The starting design was a 113-residue nanobody set against a thioesterase from Alphaproteobacteria. Both chains are numbered sequentially here, without an antibody numbering scheme.

Target sequence: MTTTIMESGEFAGWTTWADEPFEHQTAGPFYFRVDEKGPVAAFRVARKHMNAGGVAHGGCLMTFADFSLFALGHEAMEGSYGVTVAFTAEFISGALEGERLEARGDVLRKGGSLSFVRGLVTAEDGRIVMNFSGTIKKKRNQT

Starting nanobody: QVQLQESGGGLVQPGGSLRLSCAASGTVSFKKYVGWYRQAPGKERELVASIIFSTLKSYAESVEGRFTISRDNVKNTLYLQMNSLKPEDTAMYYCRDESTDSWGQGTQVTVSS

The two are predicted to dock like this:
Amino acid sequence: MTTTIMESGEFAGWTTWADEPFEHQTAGPFYFRVDEKGPVAAFRVARKHMNAGGVAHGGCLMTFADFSLFALGHEAMEGSYGVTVAFTAEFISGALEGERLEARGDVLRKGGSLSFVRGLVTAEDGRIVMNFSGTIKKKRNQT
Amino acid sequence: QVQLQESGGGLVQPGGSLRLSCAASGTVSFKKYVGWYRQAPGKERELVASIIFSTLKSYAESVEGRFTISRDNVKNTLYLQMNSLKPEDTAMYYCRDESTDSWGQGTQVTVSS
């Protein structure tokens, strides 16, 4: 799976896994970059991300958070490919169409085969939209 | 204080190759967040290649397959190998450590017959 630098639009200069069929081409796209504070993931909520009640769909947020586990935990993976084997989230507040959401977090433990990552999804005004954590299992011989 | 100096640009014919170098001085090690940007006349500066955490190399679609970013930690130098150059690659090229607020002078690449 390869990464692409966006050349235009709001997320120009951000990176994405453009070949991901569900995450990028259906649910997303989602983006990440590294700045002076470390890795950050983001996207802008569009109409396709919404539920019938007028906020971003929880499934969309969970997909973004799963993307974020890999973006935020990339250093701990050391180039390895991995799969999510555990995921937990709390939906704290709604996100509205047109809002930009960001995820930041920490690698809690870097093990030989497992990485433990947590994060918060926040809106531009500082609201905490979602708390999440997950465990990534590294794939063997995937250097 | 990060000090970056780009070199290796020049005039080259379409289809040619150039290798850009970016020497870092001071305490910079190019360990985590480095990239190459370019700015063509009349256009915005754009990121074309990056290395994140020494392992994740990413490229803009317009240069993928033709450009290769790399680094030499012993020489503290970042490289951009540019092959199959096109007139559209004509630009001033800059290296950047993402933690830095400033830009260097850059190195000019001109692709013209």

Every structure and binding outcome below comes from computation, and none has been checked by experiment.

The nanobody sat on the target mainly through CDR2 and the neighbouring framework. Its F53 lay against target P39, H74 and E75, where a strand meets a helix, while its L56 rested on target T3, F32 and H74. Along the target's N-terminal strand, binder S58 hydrogen-bonded to T3, the Y59 backbone paired with that of I5, and framework L47 covered I5 and G13. Binder Y33 and I52 both touched target V34, and binder K32 formed a salt bridge with target E75. Target E7, in a loop, met binder A60 and hydrogen-bonded to S62, but also lay near the like charges of binder E46 and E61.

The first mutant was Y33→W, in CDR1, and its predicted binding outlook was negative compared with the starting design, which served as the baseline. The tyrosine had leaned on target V34. With tryptophan the complex could not be modelled with confidence, so there were no reliable new contacts to inspect. The larger indole may have been hard to accommodate beside that strand.

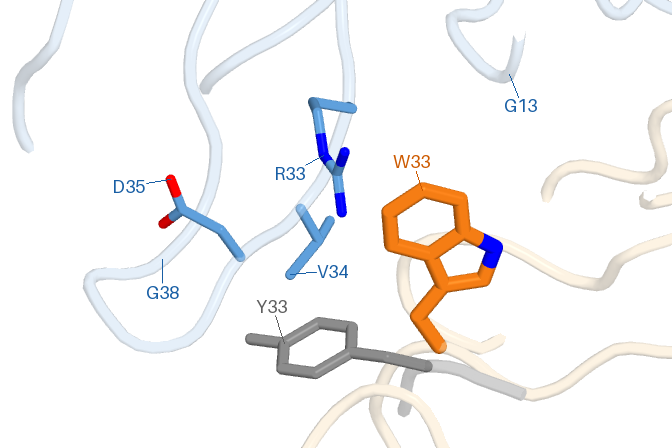
Y33→W with target G13, R33, V34, D35 and G38; in the close-ups the old side chain is gray, the new one orange and target residues blue. The close-ups each come from a single predicted structure, whose polar contacts are dashed; the text follows the consensus of the predictions, so the two can differ.

K57→P, in CDR2, was flagged for a possible loss of affinity in the prediction. The lysine had only grazed target T3, yet the proline mutant had no dependable placement on the target. Proline restricts the backbone and removes its amide hydrogen, which could have disturbed the stretch of CDR2 running alongside the target's N-terminal strand.

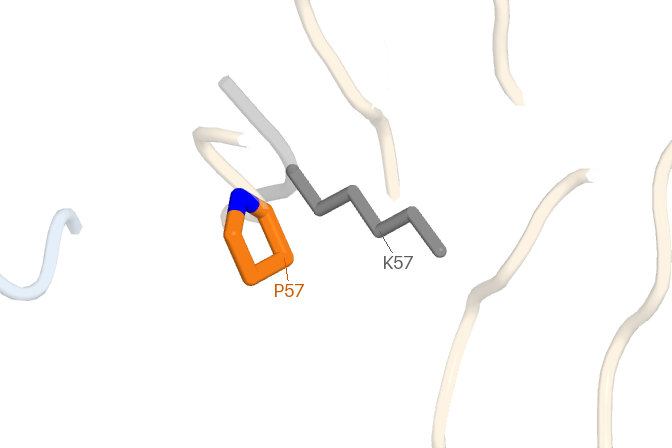
K57→P, with no target residue near enough to be drawn.

At the same position, K57→R was predicted to make the nanobody bind better. The lysine's glancing contact with target T3 became a hydrogen bond involving backbone. Nearby, binder I52 shifted from target V34 to F32, and binder F53 picked up V34. Since the charge was unchanged, the benefit probably came from a small reseating of CDR2. R57 was carried forward in the new baseline.

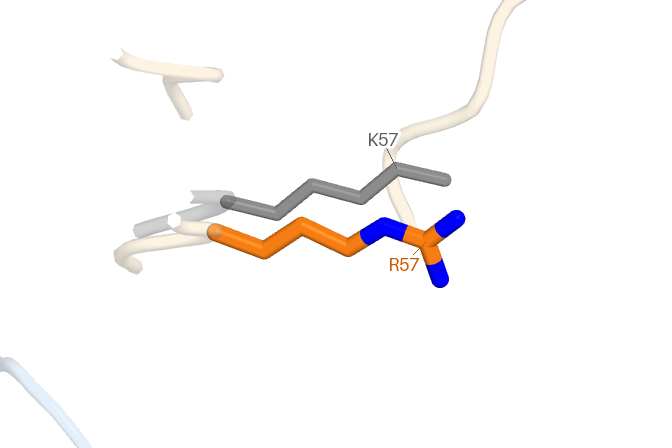
K57→R, shown without target residues because none lies close enough.

Introduced into that baseline, Y33→P severely compromised the predicted affinity. The ring that had covered target V34 was gone, and no trustworthy pose emerged. Proline offers little reach and no side-chain hydrogen bond, and it may also have distorted the end of CDR1.

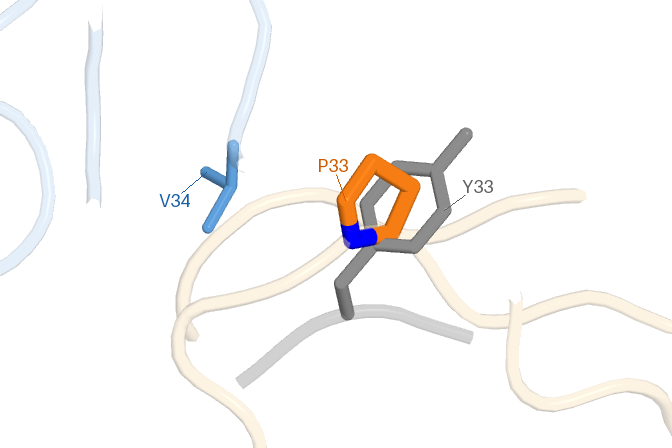
Y33→P next to target V34.

The Y59→M mutant, in CDR2, engaged the target far less strongly than the baseline in the prediction. Y59 had been hydrogen-bonded to target I5, main chain to main chain. Methionine could in principle make the same bond, but the mutant's position on the target was uncertain, so the contacts did not explain the loss.

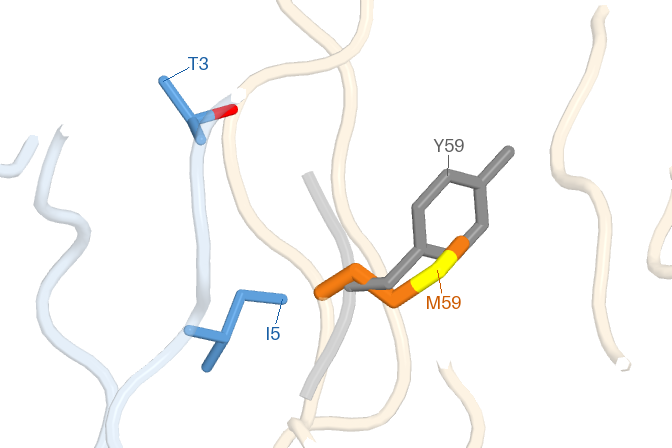
Y59→M, overlaid on the earlier design's pose, with target T3 and I5.

For Y33→Q, the predicted outlook was positive. Where tyrosine had simply rested against target V34, glutamine hydrogen-bonded to that residue's backbone, and binder K32 also came into contact with V34. A slim, flexible side chain ending in an amide is well suited to reaching an exposed peptide group on a strand. That would explain why it fared better than tyrosine, tryptophan or proline. Q33 joined R57 in the baseline.

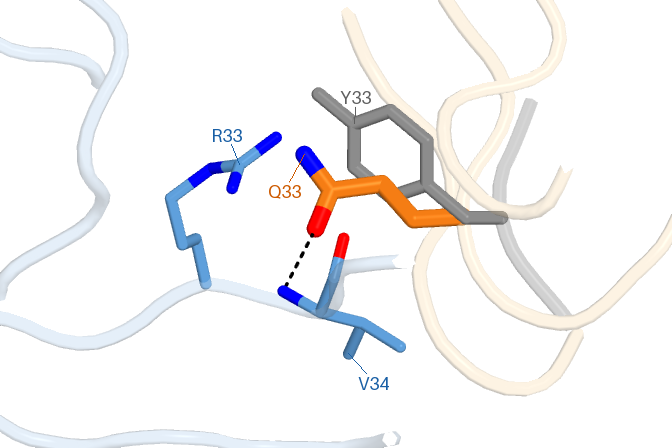
Y33→Q with target R33 and V34.

Y59→T raised a flag for a large loss of predicted affinity. As with methionine, a baseline that paired with the target I5 backbone gave way to a complex too uncertain to interpret. Threonine is generally comfortable in a strand, so strand preference alone seemed insufficient here. The tyrosine ring may have helped hold this part of the nanobody in shape.

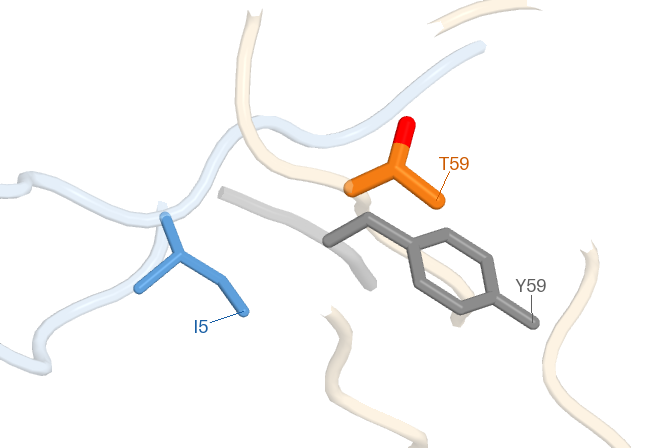
Y59→T beside target I5.

E98→M, in CDR3, was computed to make the nanobody bind much worse. In the baseline, E98 formed a salt bridge with target R33, on the same strand that binder Q33 reached. Methionine has a similar length but no charge to offer an arginine, and the mutant yielded no convincing pose. The likeliest reading was that the ion pair helped anchor this side of the interface.

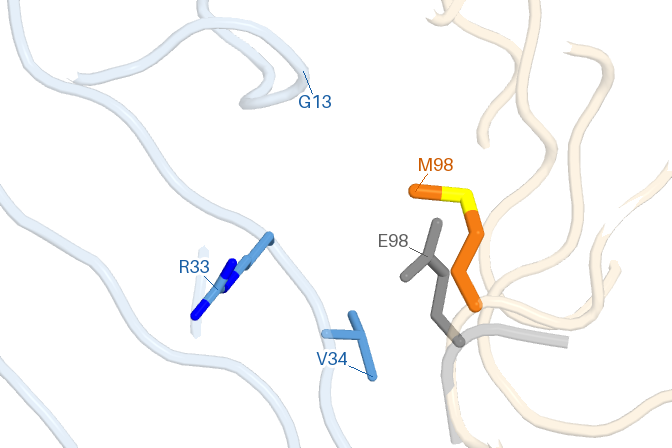
E98→M with target G13, R33 and V34.

With T55→S in CDR2, the predicted affinity improved. The threonine had brushed target H74, E78 and G79, and the serine brushed only E78 and G79. No new interaction accounted for the gain. Removing a methyl group while keeping the hydroxyl may have let the loop sit more easily beside the helix. S55 was kept in the baseline.

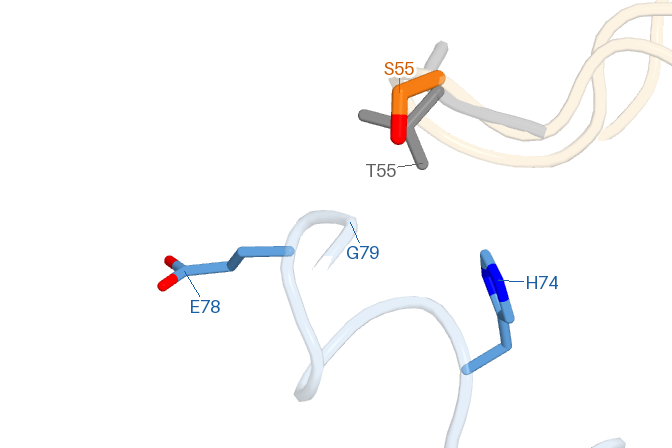
T55→S near target H74, E78 and G79.

The Y59→R mutant was predicted to engage the target less strongly than this baseline. Its backbone pairing with target I5 survived, and contacts even appeared elsewhere: binder I52 on target T15, binder S58 on target T3, and a backbone hydrogen bond between binder E61 and target E7. These gains did not explain the decline, which again suggested a role for the tyrosine side chain beyond its direct contacts.

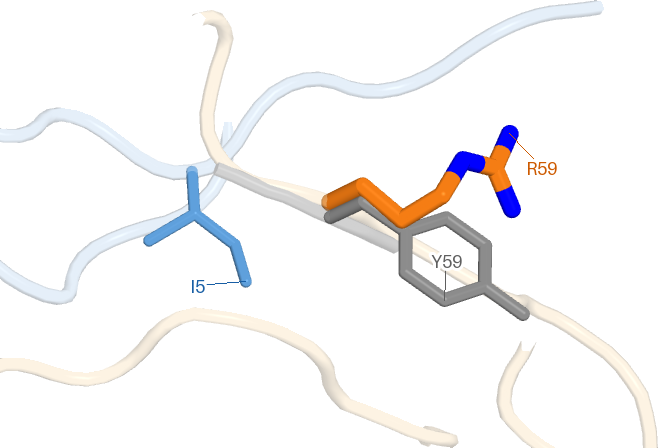
Y59→R alongside target I5.

The computed outlook for F53→Y, in CDR2, was strongly negative. Phenylalanine had nestled among target V34, P39, H74 and E75, whereas tyrosine held on to V34 and E75 but lost P39 and H74. Binder K32 gained a hydrogen bond to the target E36 backbone, and the S58 and E61 contacts seen in the previous mutant reappeared, without making up the deficit. The added hydroxyl probably found no good place in a snug site and displaced the ring.

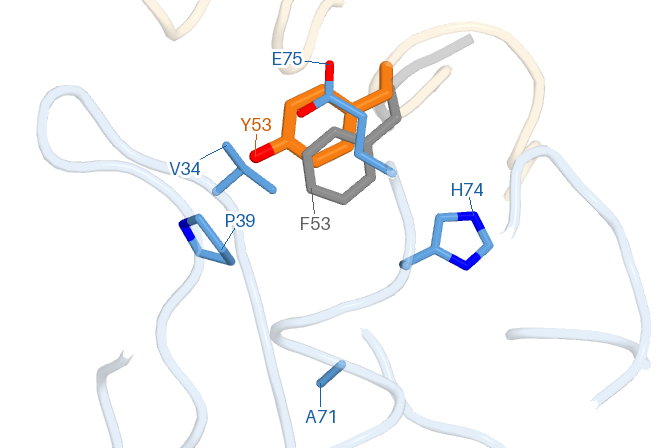
F53→Y among target V34, P39, A71, H74 and E75.

F53→W came with a predicted warning of lower affinity, though a milder one than for tyrosine. Tryptophan retained the contacts with target V34, P39, H74 and E75, and binder K32 again reached the target E36 backbone. Nothing obvious was lost. Taken together, the two mutants suggested a site that fitted a plain phenyl ring better than anything larger or more polar.

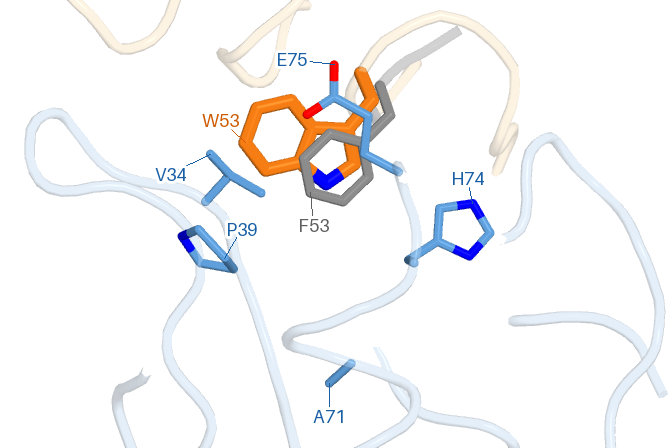
F53→W with target V34, P39, A71, H74 and E75 around it.

Next door, I52→V was predicted to make binding much worse. The isoleucine had been pressed against target F32, and the valine mutant could not be placed reliably. Valine keeps the branching and hydrophobic character but is one carbon shorter, so the extra reach toward the target's aromatic ring probably mattered.

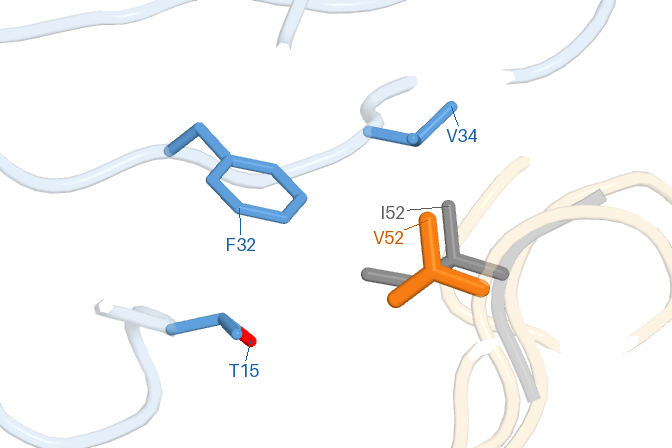
I52→V with target T15, F32 and V34.

Introduced into the baseline, the reversion Q33→Y sharply reduced the predicted affinity. Tyrosine still touched target V34, but the hydrogen bond to its backbone disappeared. Binder K32 left V34 and formed a salt bridge with target E75, binder L47 lost target G13, and binder S58 gained contact with target T3. The salt bridge did not compensate, which strengthened the case for the glutamine's hydrogen bond and the seating that accompanied it.

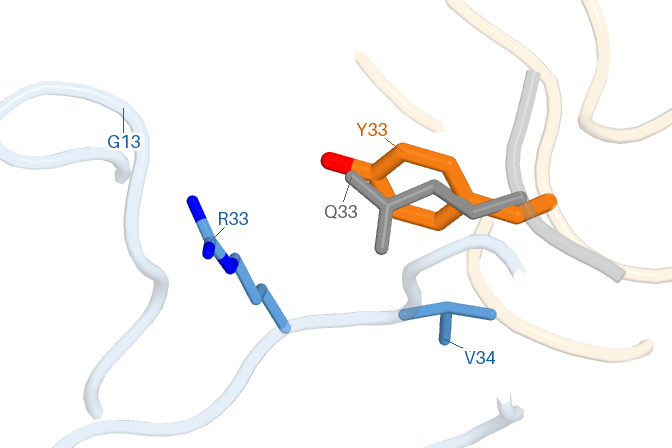
Q33→Y with target G13, R33 and V34.

The S58→A mutant, in CDR2, engaged the target more strongly than the baseline in the prediction. Serine had hydrogen-bonded to target T3 and touched I5, while alanine lay against both. Binder R57 gave up its hydrogen bond to T3, but the binder Y59 backbone now paired with T3 as well as I5, and binder I52 reached target T15. A small nonpolar side chain seemed to let the two strands close up, trading the earlier hydrogen bonds for more extended main-chain pairing. A58 entered the baseline.

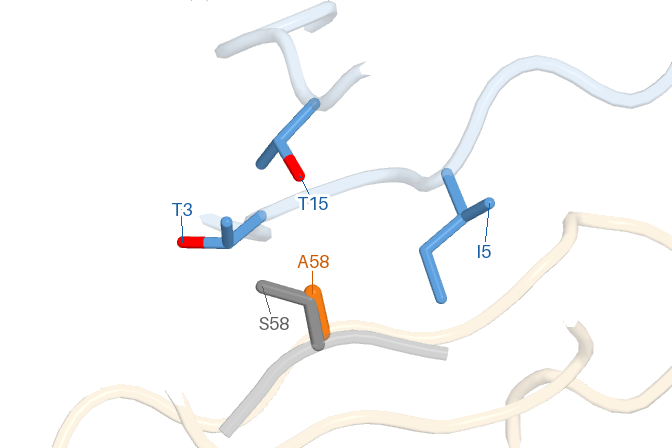
S58→A with target T3, I5 and T15.

For Y59→Q, the predicted outlook was negative. Glutamine preserved the backbone hydrogen bonds to target T3 and I5, so the contacts gave no explanation. Like methionine, threonine and arginine, it fell short of tyrosine, consistent with the ring supporting the nanobody's own structure beneath that pairing.

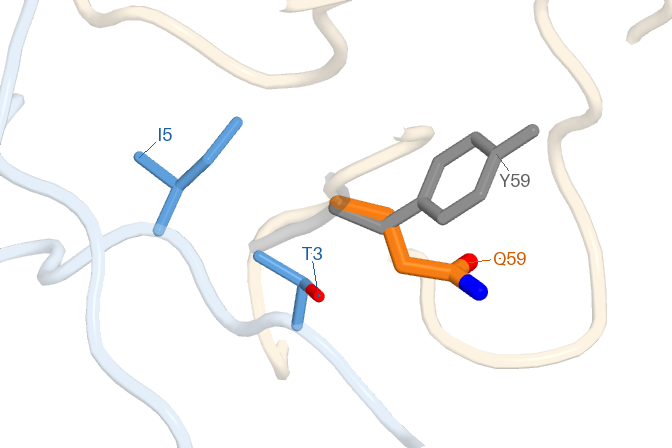
Y59→Q beside target T3 and I5.

The best design overall therefore carried Y33→Q, T55→S, K57→R and S58→A. Its interface was modelled with confidence, and its predicted binding was far better than that of the starting nanobody.

Final nanobody: QVQLQESGGGLVQPGGSLRLSCAASGTVSFKKQVGWYRQAPGKERELVASIIFSSLRAYAESVEGRFTISRDNVKNTLYLQMNSLKPEDTAMYYCRDESTDSWGQGTQVTVSS

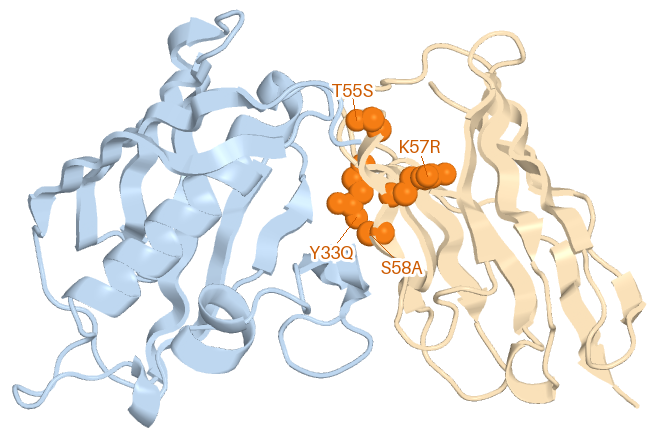
The whole final complex, with the target in pale blue, the nanobody in pale orange and the side chains that differ from the start as orange spheres.

For this target, the predictions favored a binder that paired its main chain with target T3 and I5, with a small nonpolar alanine at binder position 58 and tyrosine retained at 59. They favored a closely fitted hydrophobic centre, with binder I52 against target T15 and F32, and binder F53 among target V34, P39, H74 and E75. Binder L47 and L56 added to that surface but were never varied. Beside it, the preferred polar partners were glutamine at binder 33 for the target V34 backbone and glutamate at binder 98 for target R33. Serine at 55 and arginine at 57 were also favored, for less evident reasons. The like charges around target E7 remained untested.

The predictions argued against proline at binder 33 or 57, bulky aromatics at 33, a shorter side chain at 52, a larger or more polar ring at 53, loss of the charge at 98, and every replacement tried for Y59, even those that left its backbone hydrogen bonds intact.